Scientist: The site is a patch of greasy side chains and exposed strand edges, so a binder has to cover the former while supplying hydrogen bonds to the latter. The target is a helix-turn-helix domain-containing protein from Corynebacterium, and the binder is a nanobody, numbered sequentially along its chain.

Target: MQPKIIDADTGKELWTGADCADHIGVSYAAWRNYSANHRTPEHVAMILGRTRLWLADEVREWHANRPGSPHQLRK

Starting nanobody: QVQLVESGGGLVQAGGSLRLSCAASGRGFSIIEMGWFRQAPGKERDIVATIEWKTGKTYYADSVKGRFTISRDNAKNTVYLQMNSLKPEDTAVYYCNAFNYIPDAGHFEISWGQGTQVTVSS

This is the structural model for those sequences.
Amino acid sequence: MQPKIIDADTGKELWTGADCADHIGVSYAAWRNYSANHRTPEHVAMILGRTRLWLADEVREWHANRPGSPHQLRK
Amino acid sequence: QVQLVESGGGLVQAGGSLRLSCAASGRGFSIIEMGWFRQAPGKERDIVATIEWKTGKTYYADSVKGRFTISRDNAKNTVYLQMNSLKPEDTAVYYCNAFNYIPDAGHFEISWGQGTQVTVSS
Repeated sequence: MQPKIIDADTGKELWTGADCADHIGVSYAAWRNYSANHRTPEHVAMILGRTRLWLADEVREWHANRPGSPHQLRK
Repeated sequence: QVQLVESGGGLVQAGGSLRLSCAASGRGFSIIEMGWFRQAPGKERDIVATIEWKTGKTYYADSVKGRFTISRDNAKNTVYLQMNSLKPEDTAVYYCNAFNYIPDAGHFEISWGQGTQVTVSS
């Protein structure tokens, strides 16, 4: 478990690709494939050269509302 | 709270050079990495170059390799971007970026500067 990453201007939590994969229950390789094929929210930052970061809340919202899974009624 | 202040932008003819500076100030932070991103009109903000603070390890976007050089002055908490052989496509707002550890909060933070305009005329 790595420490949180916060956007200092907004206070919002940022996730690595590994964090995103863990949230939706897939492998990191699957997340990378989804992201490369534009099937996820866009990353919003990079650190350590090329490590992409996503807004945690955007990934949560996207996952909760994903199309193509069993027809789900949103609450 | 970390503040990032950029300087060194301006108007320059193609083939010219500029040097950007960005100083980090504040209390209670440790710099992990600093760098530069840029945003041209109608485009997303893209990475330009970064430098890891402890090691000096650098990263450059392919579009700037061989033309731009990132460096740092640890004592001044300052990162520099030397931009040579400038092209019109380098025209953008250049943003300083810092990845910091905040010991009192026990977490990392990403901070952005306000941006400095670089305009390269043909």

Colleague: Every structure here is computed, and every effect comes from a model's assessment of the interface, not a measurement. The nanobody's CDR3 starts out running alongside the target's strand around Ile6, while CDR1 and CDR2 meet the loop at Leu48 and Gly49.

Scientist: Suppose someone swaps in F108V, in CDR3. Is that a predicted upgrade for binding?

Colleague: No, a large downgrade. Phe108 rests on the target's Pro3 and Ile5 and pairs its backbone with Lys4 and Ile6. With valine, the model finds no reliable placement. The short, branched side chain probably cannot cover that surface.

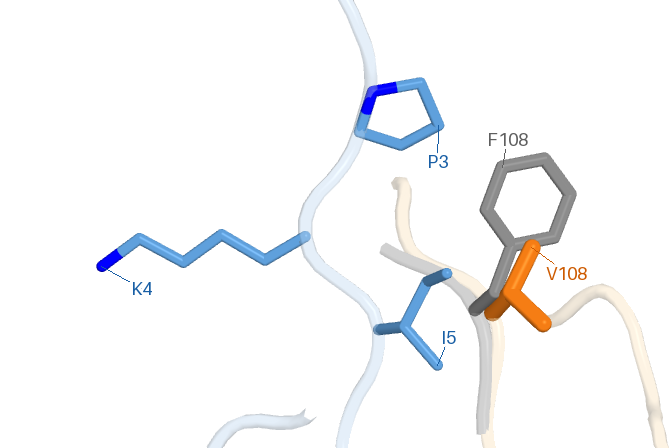
F108V near the target's Pro3, Lys4 and Ile5, with the old side chain gray, the new one orange and target residues blue. The close-ups each come from a single predicted structure, whose polar contacts are dashed; the discussion ignores those that don't recur across predictions.

Scientist: Rank Y59W/F99T/I110P against the parent: which is predicted to bind more strongly?

Colleague: The parent, by far, and the variant's placement is uncertain. Tyr59 in CDR2 lies against the target's Gly49 and Arg50, Phe99 covers Ile5, Ile47 and Leu48, and Ile110 pairs its backbone with Ile6 and Ala8. Proline lacks the amide hydrogen such pairing uses, but any of these edits could be responsible.

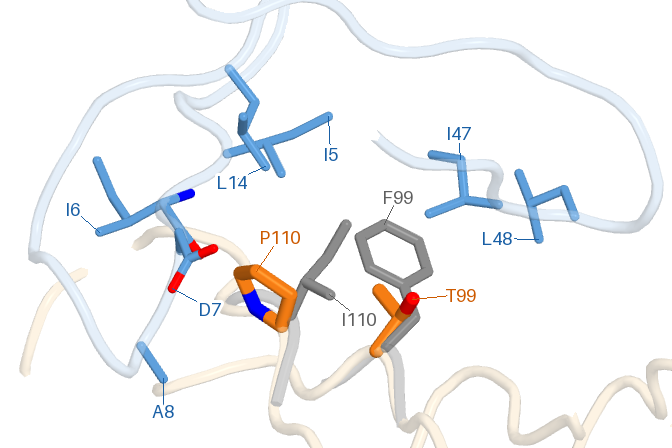
I110P and F99T, laid onto the parent's pose, near the target's Ile5 to Ala8, Leu14, Ile47 and Leu48.

Scientist: Is G106L expected to increase affinity?

Colleague: No change is expected. Glycine and leucine at this CDR3 position both only graze the target's Pro3, so the added bulk seems to find little to cover. Gly106 stays.

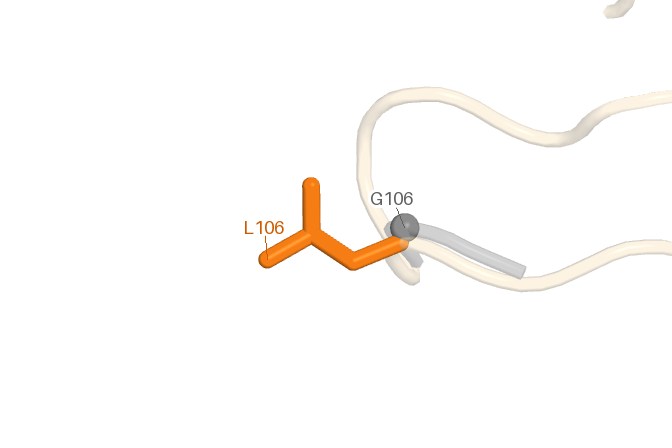
G106L, with no target residue close enough to draw.

Scientist: Would E33L, in CDR1, be a predicted upgrade?

Colleague: No, a steep downgrade. Glu33 touches the target's Leu48 and hydrogen bonds to the backbone of Leu48 and Gly49. Leucine keeps the touch but cannot make those bonds, and the binder's Tyr59 also loses Arg50. This loop apparently needs a polar partner.

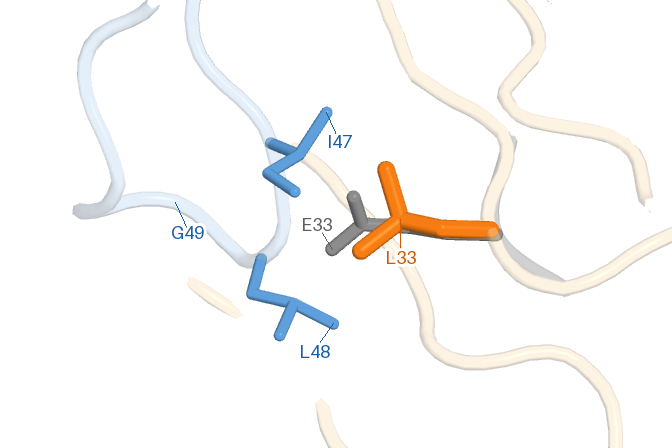
E33L beside the target's Ile47, Leu48 and Gly49.

Scientist: How does H107K rank against the parent in predicted binding?

Colleague: The parent is far stronger. His107 lies against the target's Lys4 and Ile6, whereas the lysine variant has no dependable pose. Losing the flat ring may matter, but the contacts do not settle the cause.

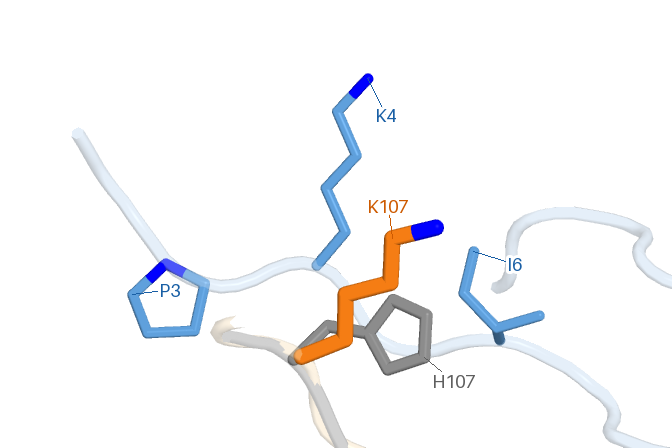
H107K near the target's Pro3, Lys4 and Ile6.

Scientist: Is H107R/I110L/S111R expected to raise affinity?

Colleague: Yes, an increase is expected, and this becomes the parent. Ser111 only brushed the target's Ala8, while Arg111 leans on it and forms a salt bridge with Asp9. Leu110 keeps the backbone pairing and Leu14, but loses isoleucine's contacts with the target's Ile5, Ile47 and Leu53. Arg107 keeps Ile6, so a positive charge there can be accommodated.

Elsewhere, the binder's Tyr101 reaches Pro3, Trp112 gains a backbone hydrogen bond to Asp9, and Glu44 no longer sits close to the target's like-charged Glu42. No single edit can take the credit.

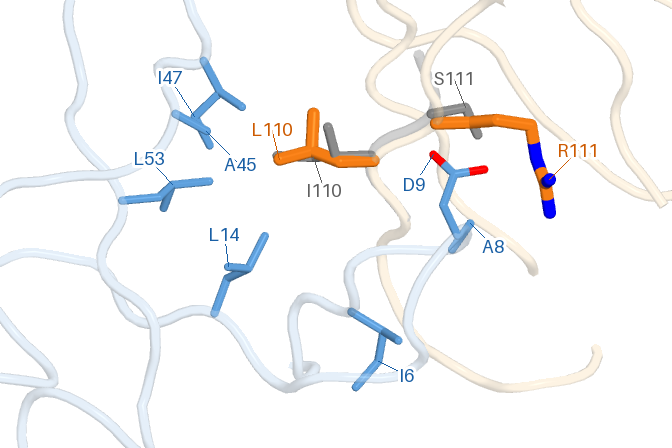
I110L and S111R near the target's Ile6, Ala8, Asp9, Leu14, Ile47 and Leu53.

Scientist: Suppose R111D goes in. Does the model call that an upgrade?

Colleague: No, a downgrade. Aspartate loses the salt bridge to the target's Asp9 and hardly reaches Ala8. The binder's Trp112 now only touches Asp9, without its hydrogen bond, while Phe99 loses Leu48 and Tyr101 loses Pro3. A long, positive side chain seems to suit this acidic loop better than a short, negative one.

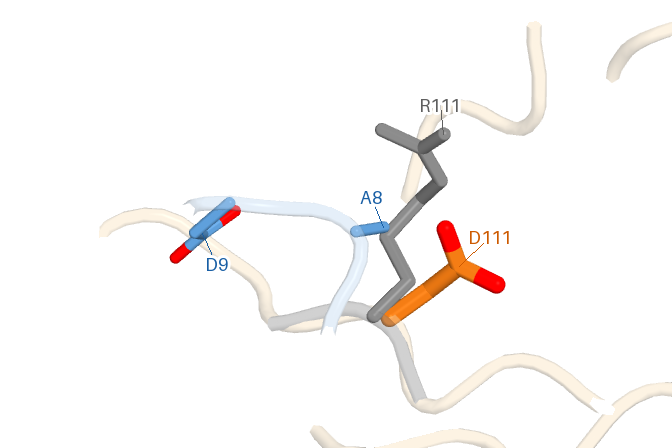
R111D beside the target's Ala8 and Asp9.

Scientist: Which is predicted to bind more strongly, G106S or the parent?

Colleague: Neither; they look equivalent. Serine, like glycine, just skims the target's Pro3. With leucine also neutral, this position appears peripheral, and glycine stays.

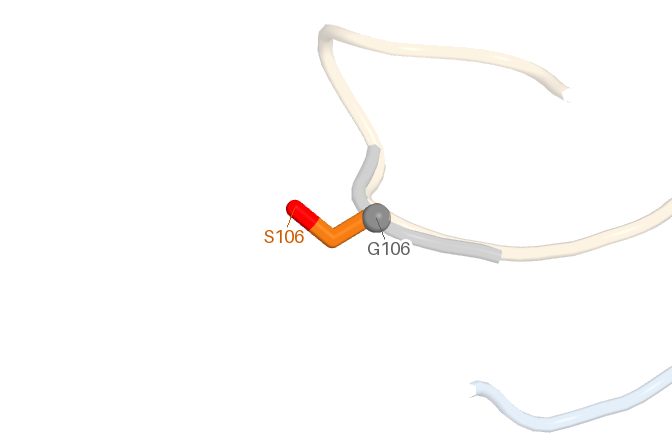
G106S, with no target residue near enough to show.

Scientist: Should we expect higher affinity from E52R, in CDR2?

Colleague: No change is expected. Glu52 has no consistent target contact in this parent, and arginine settles against the target's Leu48. Neither that contact nor the reversed charge seems to count for much, so Glu52 remains.

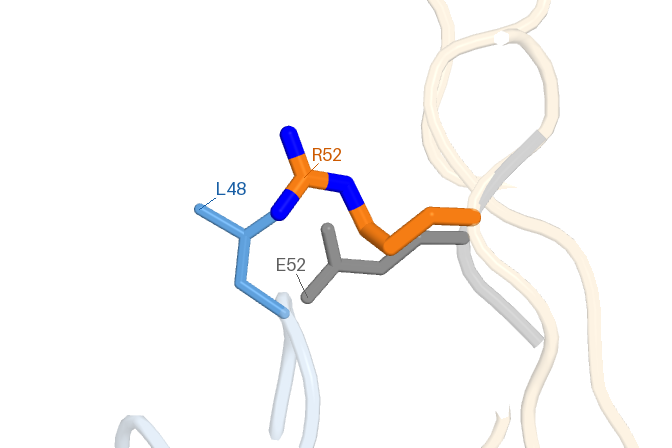
E52R next to the target's Leu48.

Scientist: Would N97Q/G106I/L110G be an upgrade in predicted binding?

Colleague: No, a severe downgrade, with no trustworthy pose. Asn97 and Gly106 barely reach the target, whereas Leu110 touches its Leu14 and pairs with the backbone of Ile6 and Ala8. Glycine removes that side chain and tends to loosen strands, making it the likeliest cause, though it is not isolated.

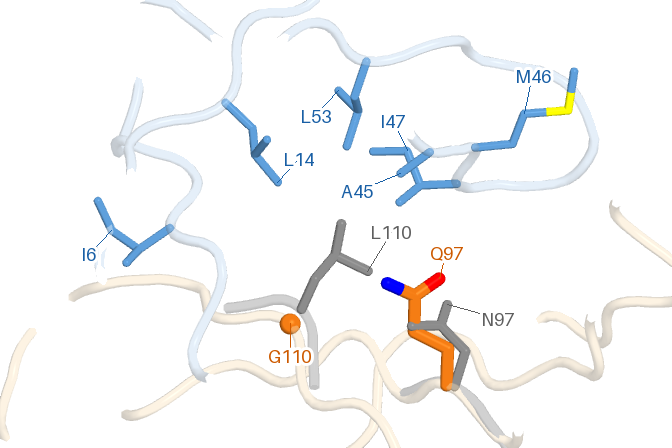
L110G and N97Q, laid onto the parent's pose, near the target's Ile6, Leu14, Met46, Ile47 and Leu53.

Scientist: Rank Y59F/F99L/L110Q against the parent. Which does the model favor?

Colleague: The parent, by a wide margin, and the variant cannot be placed with confidence. The edits remove a hydroxyl near the target's Gly49 and Arg50, take the ring off its Ile5, Ile47 and Leu48, and put a polar amide by Leu14. The last two plausibly weaken the hydrophobic cover, but their shares are unknown.

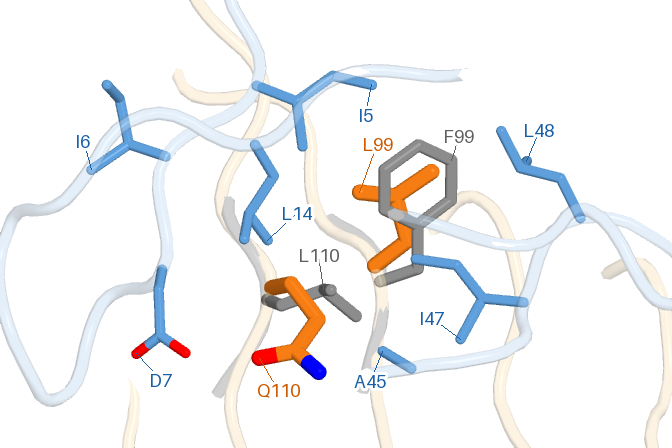
L110Q and F99L near the target's Ile5, Ile6, Leu14, Ile47 and Leu48.

Scientist: Is N97R, at the base of CDR3, expected to increase affinity?

Colleague: Yes, an increase is expected, and it joins the parent. Asn97 scarcely reaches the target's Met46, while the longer arginine hydrogen bonds to that residue's backbone. This apparently outweighs some losses: the binder's Glu33 gives up its bond to Gly49, its Ile47 leaves Met46, and Tyr59 leaves Arg50.

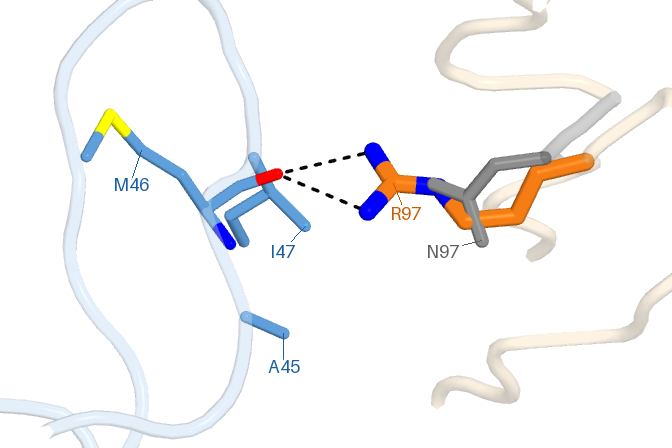
N97R beside the target's Ala45, Met46 and Ile47.

Scientist: Suppose someone introduces I32V/R97W/R107Q. Is that a predicted upgrade?

Colleague: No, a large downgrade. Trp97 loses the bond to the target's Met46 and only grazes it and Ile47. Val32 in CDR1 stays marginal at Leu48, and Gln107 keeps arginine's contacts with Lys4 and Ile6. The binder's Glu33 regains Gly49 and Phe99 regains Ile5, but Trp112 loses its bond to Asp9. The lost hydrogen bonds are a plausible cause, though the edits cannot be separated.

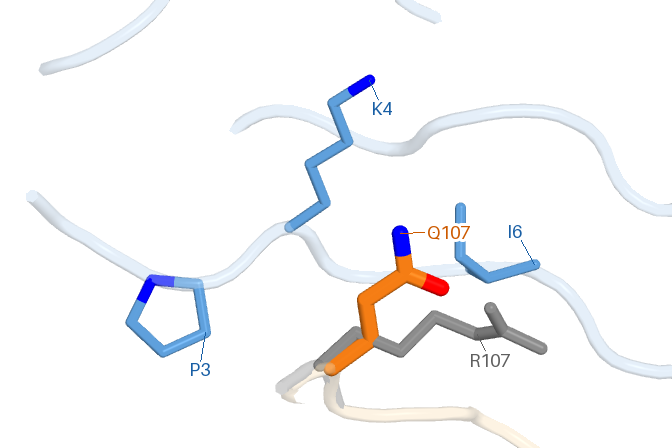
R107Q near the target's Pro3, Lys4 and Ile6.

Scientist: Between R97N/F108Y/R111E and the parent, which is predicted to bind more strongly?

Colleague: The parent, by a long way. Asn97 gives up the bond to the target's Met46, and Glu111 still touches Ala8 but brings a negative charge close to Asp9. Both echo earlier results. The binder's Trp112 loses its Asp9 bond and Leu110 loses the target's Ile47, while contacts regained at Gly49 and Met46 evidently do not compensate. Tyr108 keeps phenylalanine's contacts, so its own effect is unknown.

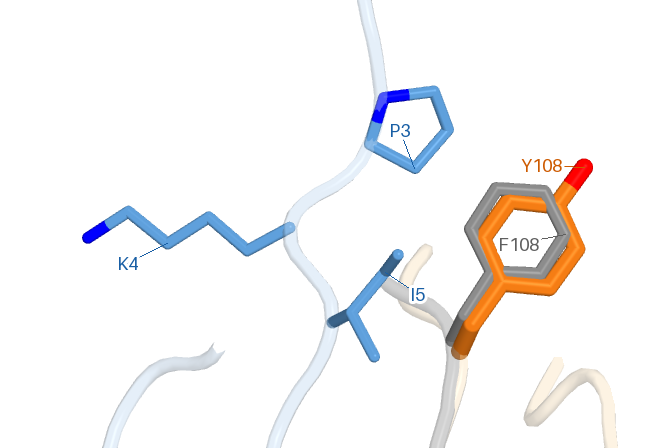
F108Y near the target's Pro3, Lys4 and Ile5.

Scientist: Is F99I expected to raise affinity?

Colleague: No, a decrease is expected. Phe99 spans the target's Ile47 and Leu48, while isoleucine reaches only Ile47. Both are hydrophobic, so the ring's breadth is probably what matters.

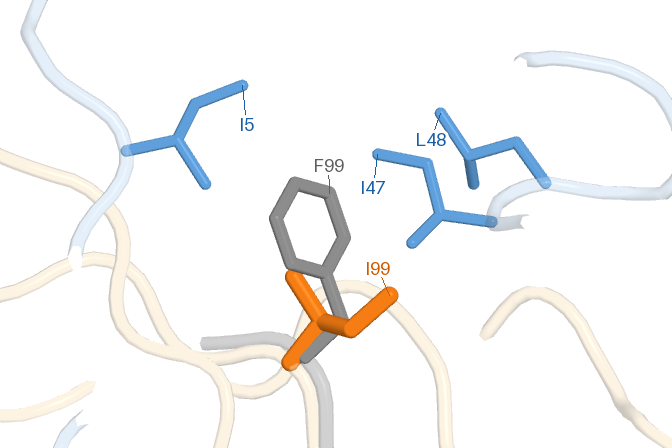
F99I near the target's Ile5, Ile47 and Leu48.

Scientist: Would F108M be a predicted upgrade?

Colleague: No, more of a wash. Methionine keeps the contacts with the target's Pro3 and Ile5 and the backbone pairing with Lys4 and Ile6, and the binder's Phe99 picks up Ile5. Set beside valine, this suggests that hydrophobic reach matters here more than aromaticity. Phe108 stays.

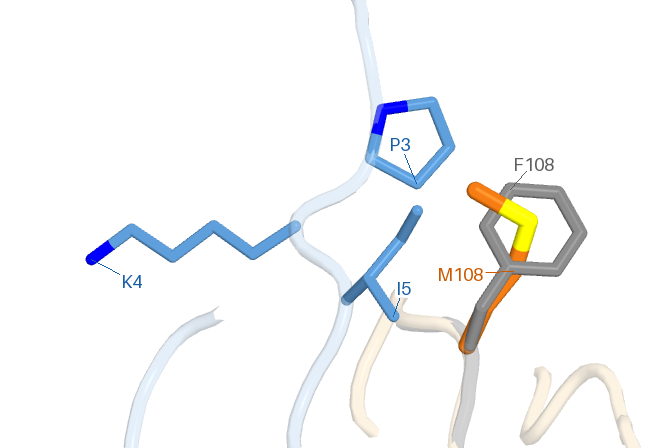
F108M near the target's Pro3, Lys4 and Ile5.

Scientist: Which design comes out best overall?

Colleague: The one carrying N97R/H107R/I110L/S111R. It is predicted to bind far better than the start, with a confidently modelled interface.

Final nanobody: QVQLVESGGGLVQAGGSLRLSCAASGRGFSIIEMGWFRQAPGKERDIVATIEWKTGKTYYADSVKGRFTISRDNAKNTVYLQMNSLKPEDTAVYYCRAFNYIPDAGRFELRWGQGTQVTVSS

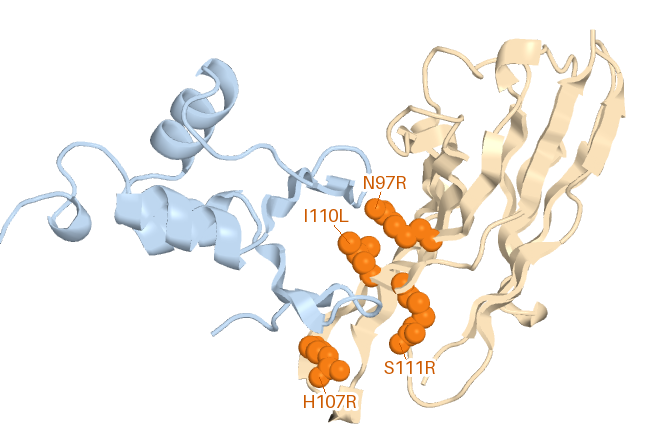
The final complex, with the target pale blue, the binder pale orange and side chains that differ from the start as orange spheres.

Scientist: So what does this target want from a binder?

Colleague: The predictions favor a CDR3 that pairs its backbone with the target from Lys4 to Asp9, through binder positions 108, 110 and 112. Hydrophobic side chains cover the neighboring surface: phenylalanine or methionine at 108, leucine or isoleucine at 110, and phenylalanine at 99. Glu33 and Arg97 supply hydrogen bonds to the target's backbone at Leu48 and Met46. Arginine is also favored at 111, near Asp9, although its salt bridge does not persist in the final model. Positions 52 and 106 tolerate the edits tried.

The predictions disfavor valine at 108, isoleucine at 99, leucine at 33, lysine at 107 and an acid at 111. Proline, glycine and glutamine at 110 also look risky, though each appears only alongside other edits.